# Nanobody variants against the molybdopterin synthase sulfur carrier subunit

The target was the molybdopterin synthase sulfur carrier subunit from Gammaproteobacteria.

Target sequence: MARIVFLAAQRRFTGGCHEMHATVRDFRGVVAAVRERFPEFPESELLGCSVAIDGEIVNRPWLEPIGADSELIFVARIGAG

Starting nanobody (VHH), numbered sequentially along the chain: QVQLQESGGGLVQPGGSLRLSCAASGSIILVYGPGWYRQTPGNQRELVATIRGSGSIKYADSLKGRFTISRENAENTVYLQMNSLKPEDTAIYYCKYDVIEEDIGDADYWGQGTQVTVSS

Folding the sequences together gives this model.
């Protein structure tokens, strides 16, 4: 199962949970799995994050295949600065 | 709060070699883009070499074959081996780390810079 990691900025929406596991094939599946598990997590907040997939920040997570044991880290975007 | 410590710069003759190092310390979740840049007076910083999160390495085209970037996985340390140095390699060399931190998220850090001088 893929491992989905939440950092401090996201954990206000996961009730303090640091991670979850899900069977997913792509980023759309990841978003759907997170919102099913944590219905209070707004989709806009998830889509507003940067994402690291298997140790690499990706610009277009929608195009990235997700492996059976991939690790995804949702990362708060820092404003322009 | 990530801190970078650069070392290895100095004065060298043409054809000589130097090895730069840059150690990162602090609360780091992931290092995904360590690299080296250089700057000459009146110019913008230019890429020298970087290691991508995938592990693939990118060099500036003009430097390929003379400079080698490497990293020690256990120590958050990146190196730049510079061989066959030329006077045009004279610059301030900066290390840069792209990191993910728990509270800040995606952040980058620059070293203070180390002078490399190649003179006859």
């Amino acid at each position: 199962m893929a491992r989905i990691v939440f950092l401090a900025a996201q954990r206000r929406f996961t009730g303090g949970c640091h991670e979850m596991h899900a069977t997913v094939r792509d980023f759309r599946g990841v978003v759907a799995a997170v919102r099913e598990r944590f219905p209070e997590f707004p989709e806009s907040e998830l889509l507003g994050c940067s994402v690291a997939i298997d140790g690499e920040i990706v610009n277009r997570p929608w195009l990235e295949p997700i492996g059976a044991d991939s690790e995804l880290i949702f990362v708060a975007r820092i404003g322009a600065g | 709060q990530v801190q970078l410590q650069e070392s290895g710069g100095g004065l060298v003759q043409p054809g000589g070699s130097l090895r730069l190092s840059c150690a990162a310390s602090g609360s780091i979740i992931l290092v995904y883009g360590p690299g080296w840049y250089r700057q000459t007076p009146g110019n913008q910083r230019e890429l020298v070499a970087t290691i991508r999160g995938s592990g693939s390495i990118k060099y500036a085209d003009s430097l390929k074959g003379r400079f080698t970037i490497s990293r020690e996985n256990a120590e958050n340390t990146v190196y730049l081996q510079m061989n066959s140095l030329k006077p045009e390699d004279t610059a301030i060399y900066y290390c840069k780390y792209d990191v993910i931190e728990e509270d800040i998220g995606d952040a980058d850090y620059w070293g203070q810079g180390t002078q490399v001088t190649v003179s006859s």

All structures and outcomes here were computed predictions of the interface, not laboratory measurements.

1. I100K, in the binder's CDR3, lowered predicted affinity relative to the starting design. I100 had rested against target I57 and V75, and with lysine the binder could not be placed reliably. A charge was probably unwelcome between these hydrophobic strand residues.

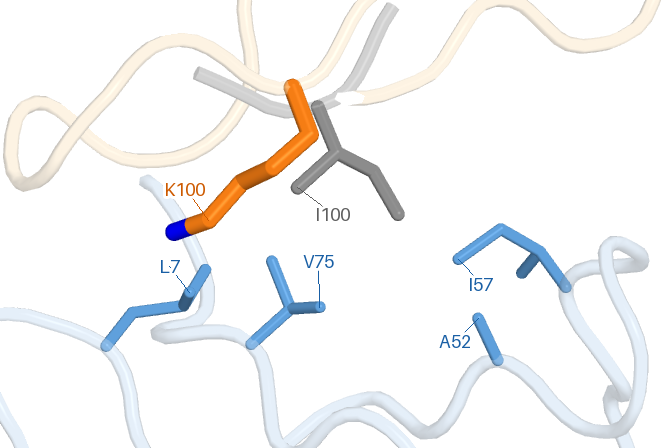
I100K laid onto the earlier pose, with the old side chain gray, the new one orange, and target L7, A52, I57 and V75 blue. Here and below, any dashes link polar atoms that lie close in one sampled model; some don't hold up in repeat predictions, and the text doesn't count them.

2. Y32L in CDR1 with D106E in CDR3 outperformed the start in silico and became the best design so far. L32 kept the tyrosine's contact with target I57, which the longer E106 also reached, while binder I100 lost it. Binder I29 gained packing against target L7, binder L30 met target I73, and binder S54 formed a backbone hydrogen bond to target E56. The loops may have settled more snugly, but neither mutation could be credited alone.

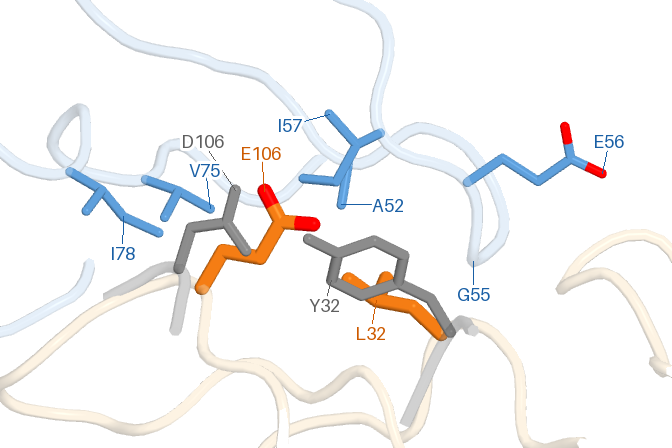
Y32L and D106E, with target G55, E56, I57, V75 and I78.

3. S54N in CDR2 with G105L in CDR3 was predicted to diminish binding sharply. S54 had hydrogen-bonded to target E56, and G105 had only grazed target V75. No dependable complex emerged, so disturbed hydrogen bonding and crowding at the former glycine both remained possible causes.

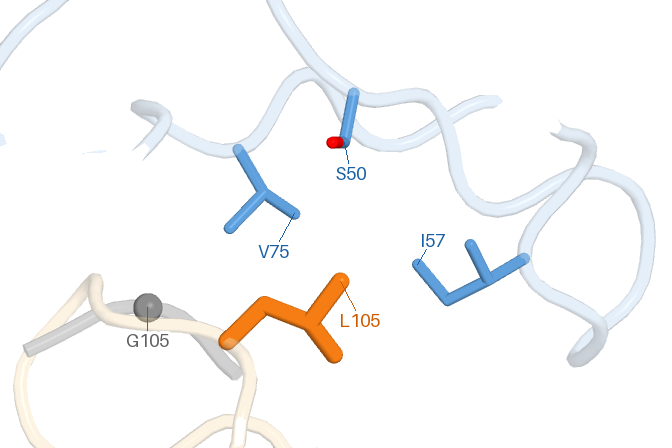
G105L, with target S50, I57 and V75.

4. With L30S and L32Y, both in CDR1, predicted affinity fell steeply. L30 had lain against target G55 and I73, and L32 against target I57; the variant had no clear binding orientation. Serine presumably gave up hydrophobic contact, though its effect was not separated from the return of tyrosine.

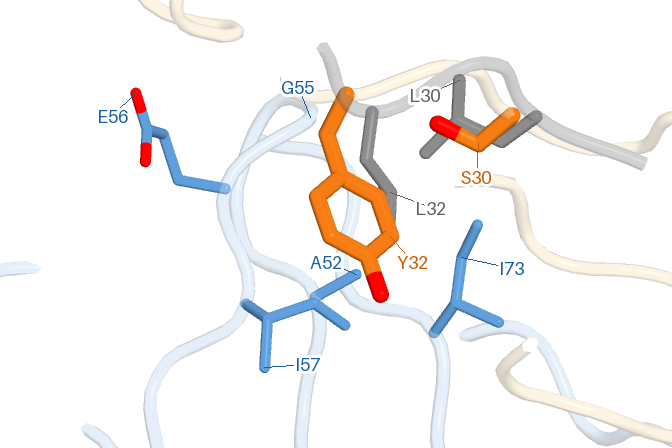
L30S and L32Y, with target G55, I57 and I73.

5. L32R with G105N underperformed the best design so far by a wide margin in silico. Arginine put a charge where leucine had met target I57, and asparagine replaced a flexible glycine near target V75. Either could have suited this nonpolar surface poorly, but the modelled complex was too uncertain to tell.

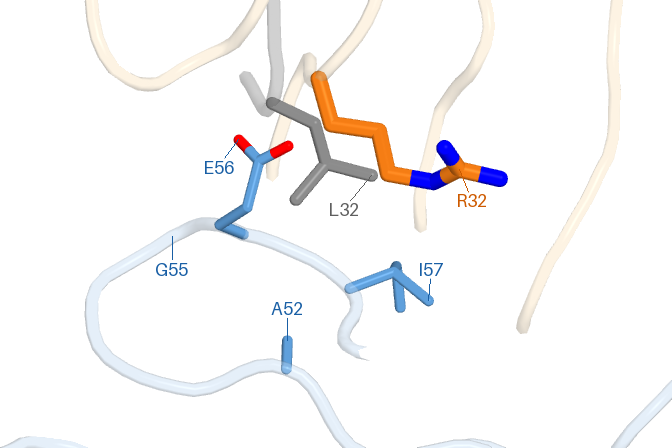
L32R, with target A52, G55, E56 and I57.

6. S54R left predicted affinity about unchanged and was not kept. Arginine lay against target E56 without serine's hydrogen bonds, and binder R52 lost its salt bridge to that glutamate. The new packing may have roughly offset these losses.

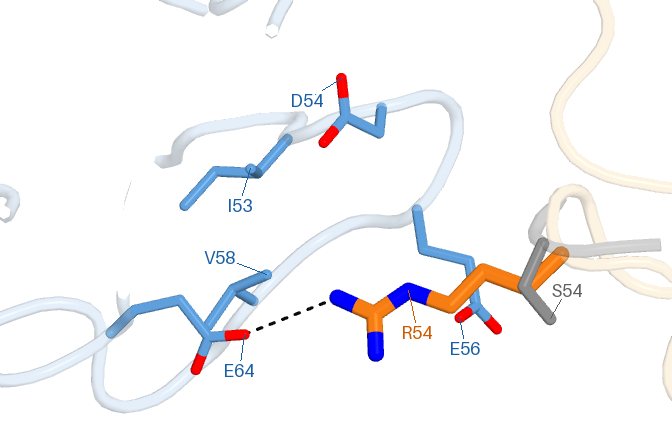
S54R, with target I53, D54, E56, V58 and E64.

7. L32H with the CDR3 mutation D103G was predicted to diminish binding greatly. L32 had pressed against target I57, whereas D103 had only brushed target A8. The variant could not be positioned with confidence, perhaps because histidine was too polar for that contact or glycine loosened the loop.

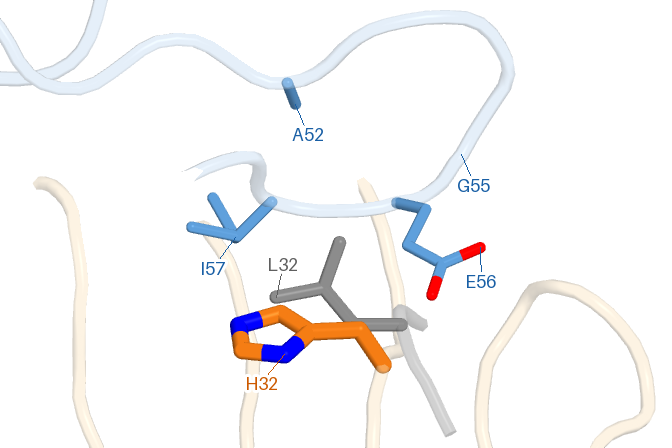
L32H, with target A52, G55, E56 and I57.

8. R52Q in CDR2 with E102K in CDR3 underperformed badly in silico. R52 had formed a salt bridge with target E56, and E102 another with target R11. No reliable arrangement was found, plausibly because the mutations neutralized one bridging charge and reversed the other.

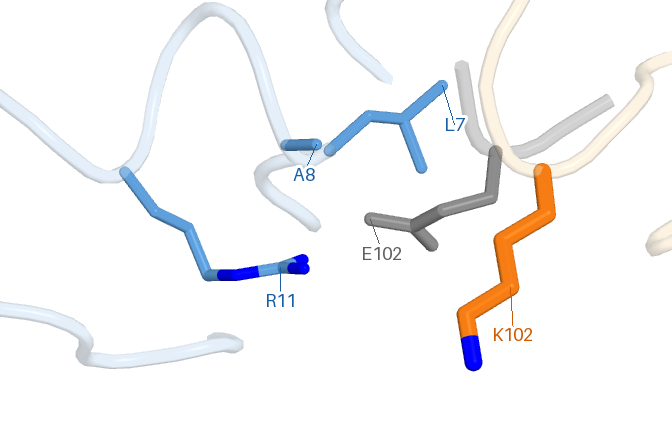
E102K laid onto the earlier pose, with target L7, A8 and R11.

9. With E102D, predicted affinity rose, and the mutation was carried forward. Aspartate kept the salt bridge to target R11, while glutamate's contacts with target A8 gave way to a hydrogen bond between the two backbones. The shorter side chain probably let CDR3 draw closer to this helical part of the target.

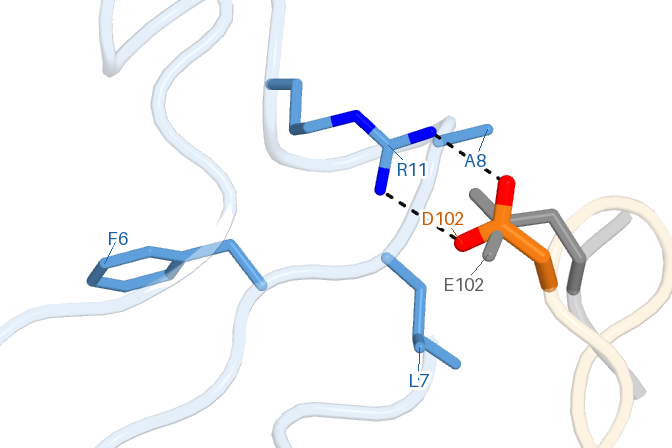
E102D, with target F6, L7, A8 and R11.

10. G53L in CDR2 with E106K caused a large fall in predicted affinity. Both positions had been making only light contact; now L53 leaned on target G55 and K106 on target I57. Binder L32 took over from L30 at target G55, and binder S54 lost its hydrogen bonds to target E56. The added packing apparently displaced more useful interactions, although the charge reversal may also have mattered.

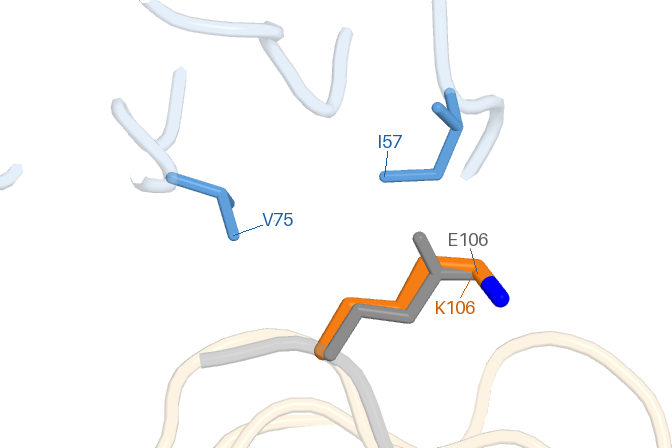
E106K, with target I57 and V75.

11. L30F with I100H was predicted to diminish binding severely. L30 had fitted against target G55 and I73, and I100 against target V75. The variant yielded no trustworthy complex. Rigid rings may have fitted less well than branched aliphatic side chains at one or both sites.

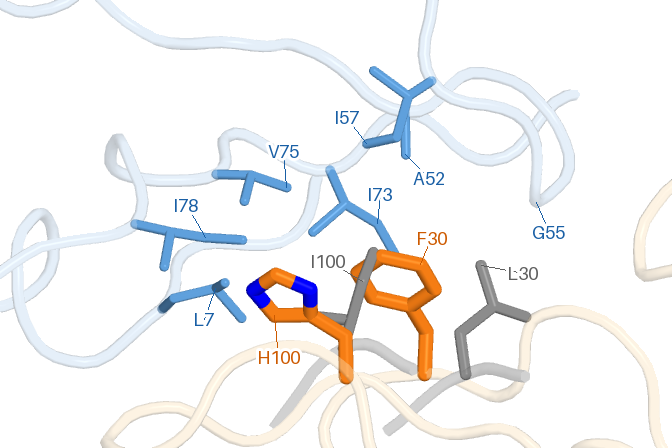
L30F and I100H, with target G55, I57, I73 and V75.

12. P34S in CDR1 with S54R was predicted to boost binding, giving a new best design so far. Position 34 made no lasting target contact before or after. R54 retained serine's backbone hydrogen bond and packing with target E56, and added hydrogen bonds to the backbone of target I53 and D54 and a salt bridge to target E64. S54R had been neutral in variant 6, so P34S or the intervening E102D may have helped arginine settle there.

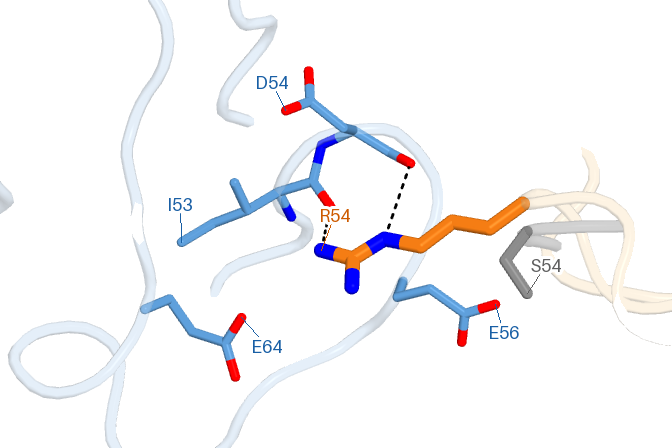
S54R, with target I53, D54, E56 and E64.

13. The reversion D102E underperformed in silico. Glutamate preserved the salt bridge to target R11 and most contacts with target A8, but the backbone-to-backbone hydrogen bond disappeared. This mirrored variant 9 and suggested that side-chain length mattered even with the charge unchanged.

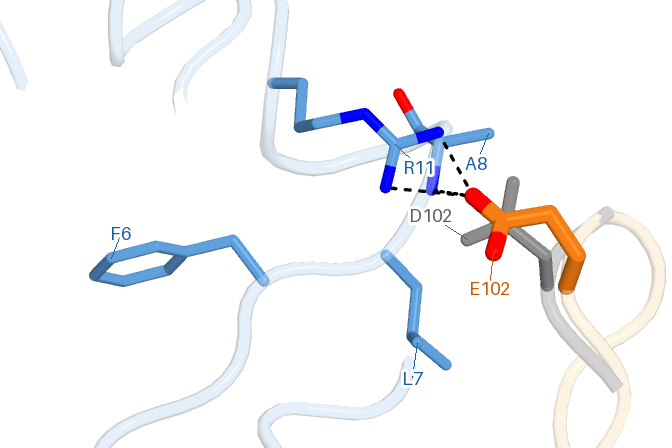
D102E, with target F6, L7, A8 and R11.

14. When L30S accompanied D102E, predicted affinity fell sharply. S30 only skimmed target E71 and I73, where leucine had packed against target G55 and I73. E102 again lacked the backbone-to-backbone bond with target A8, and binder R54 lost its bond to target I53. New packing of E102 against target L7 and binder L32 against target G55 evidently did not compensate. The larger drop than with D102E alone pointed to a cost of losing L30.

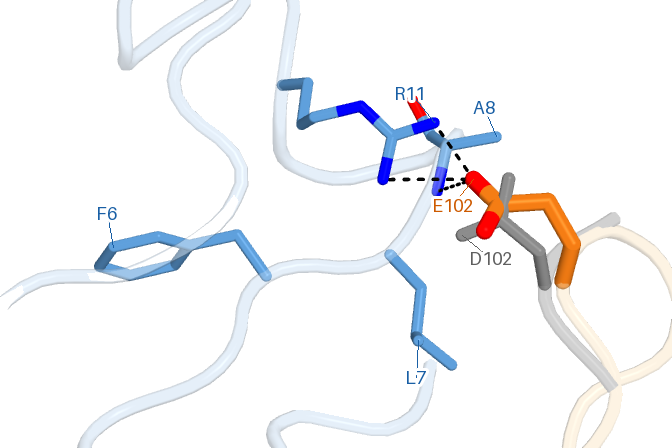
D102E, shown beside target F6, L7, A8 and R11.

15. R54Y with G105Q greatly underperformed in silico. Tyrosine touched and hydrogen-bonded to target D54 but lacked arginine's links to target I53, E56 and E64. Q105 gained packing against target L7 and A76 and a bond to the latter's backbone, where glycine had made little contact. Losing the arginine network probably outweighed those gains, though neither mutation was tried alone.

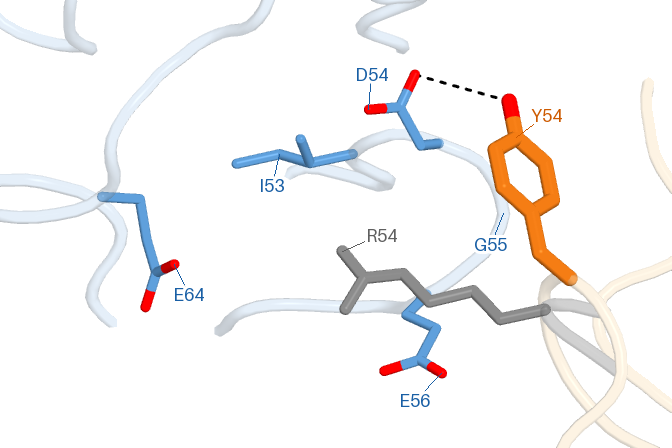
R54Y, with target I53, D54, G55, E56 and E64.

16. L32V with D102S lowered predicted affinity steeply. L32 had contacted target I57, and D102 had held target A8 and R11; without them, the binder's placement was uncertain. Valine may have been too short, and serine lacked the charge for a salt bridge.

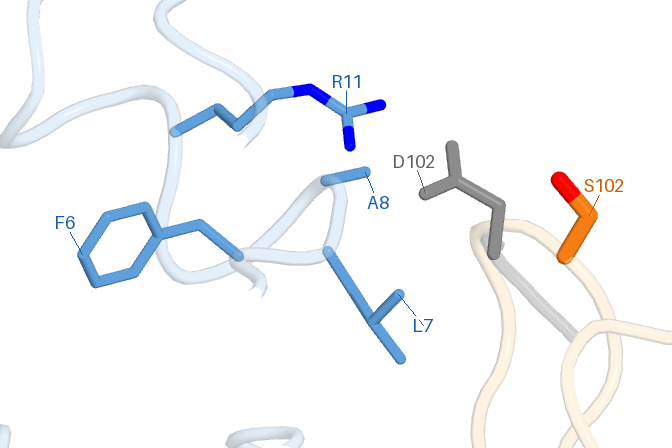
D102S, with target F6, L7, A8 and R11.

The overall best was variant 12, carrying Y32L, P34S, S54R, E102D and D106E. It far outperformed the start in silico, and its interface was predicted with moderate confidence.

Final sequence: QVQLQESGGGLVQPGGSLRLSCAASGSIILVLGSGWYRQTPGNQRELVATIRGRGSIKYADSLKGRFTISRENAENTVYLQMNSLKPEDTAIYYCKYDVIEDDIGEADYWGQGTQVTVSS

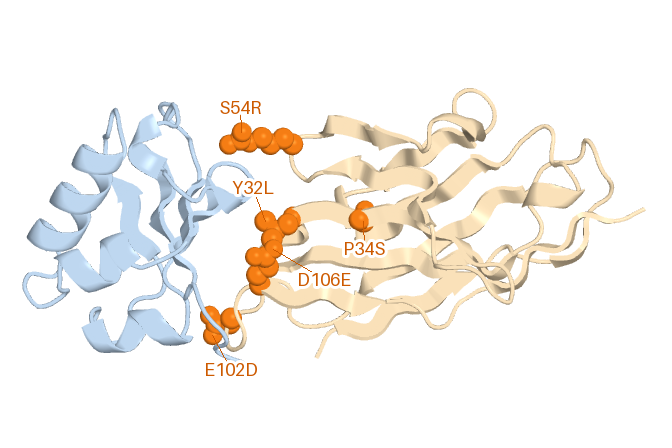
The final complex, with the target pale blue, the binder pale orange and side chains that differ from the start as orange spheres.

The predictions favored aliphatic side chains over the target's nonpolar surface: binder I29 on target L7, binder L30 on target G55 and I73, binder L32 on target I57, and binder I100 on target V75. They also favored charged anchors. At binder position 102, aspartate did better than glutamate, pairing with target R11 while bonding backbone to backbone with target A8. At binder position 54, arginine, in the company of S34 and D102, engaged target I53, D54, E56 and E64.

The predictions disfavored lysine at binder position 100 and serine at 30. Replacing binder L32 or G105, putting rings at 30 and 100, and removing the negative charge at 102 also fared poorly, although these were tried only within paired mutations. Extra packing was not rewarded when the hydrogen bonds from binder position 54 to target E56 were lost.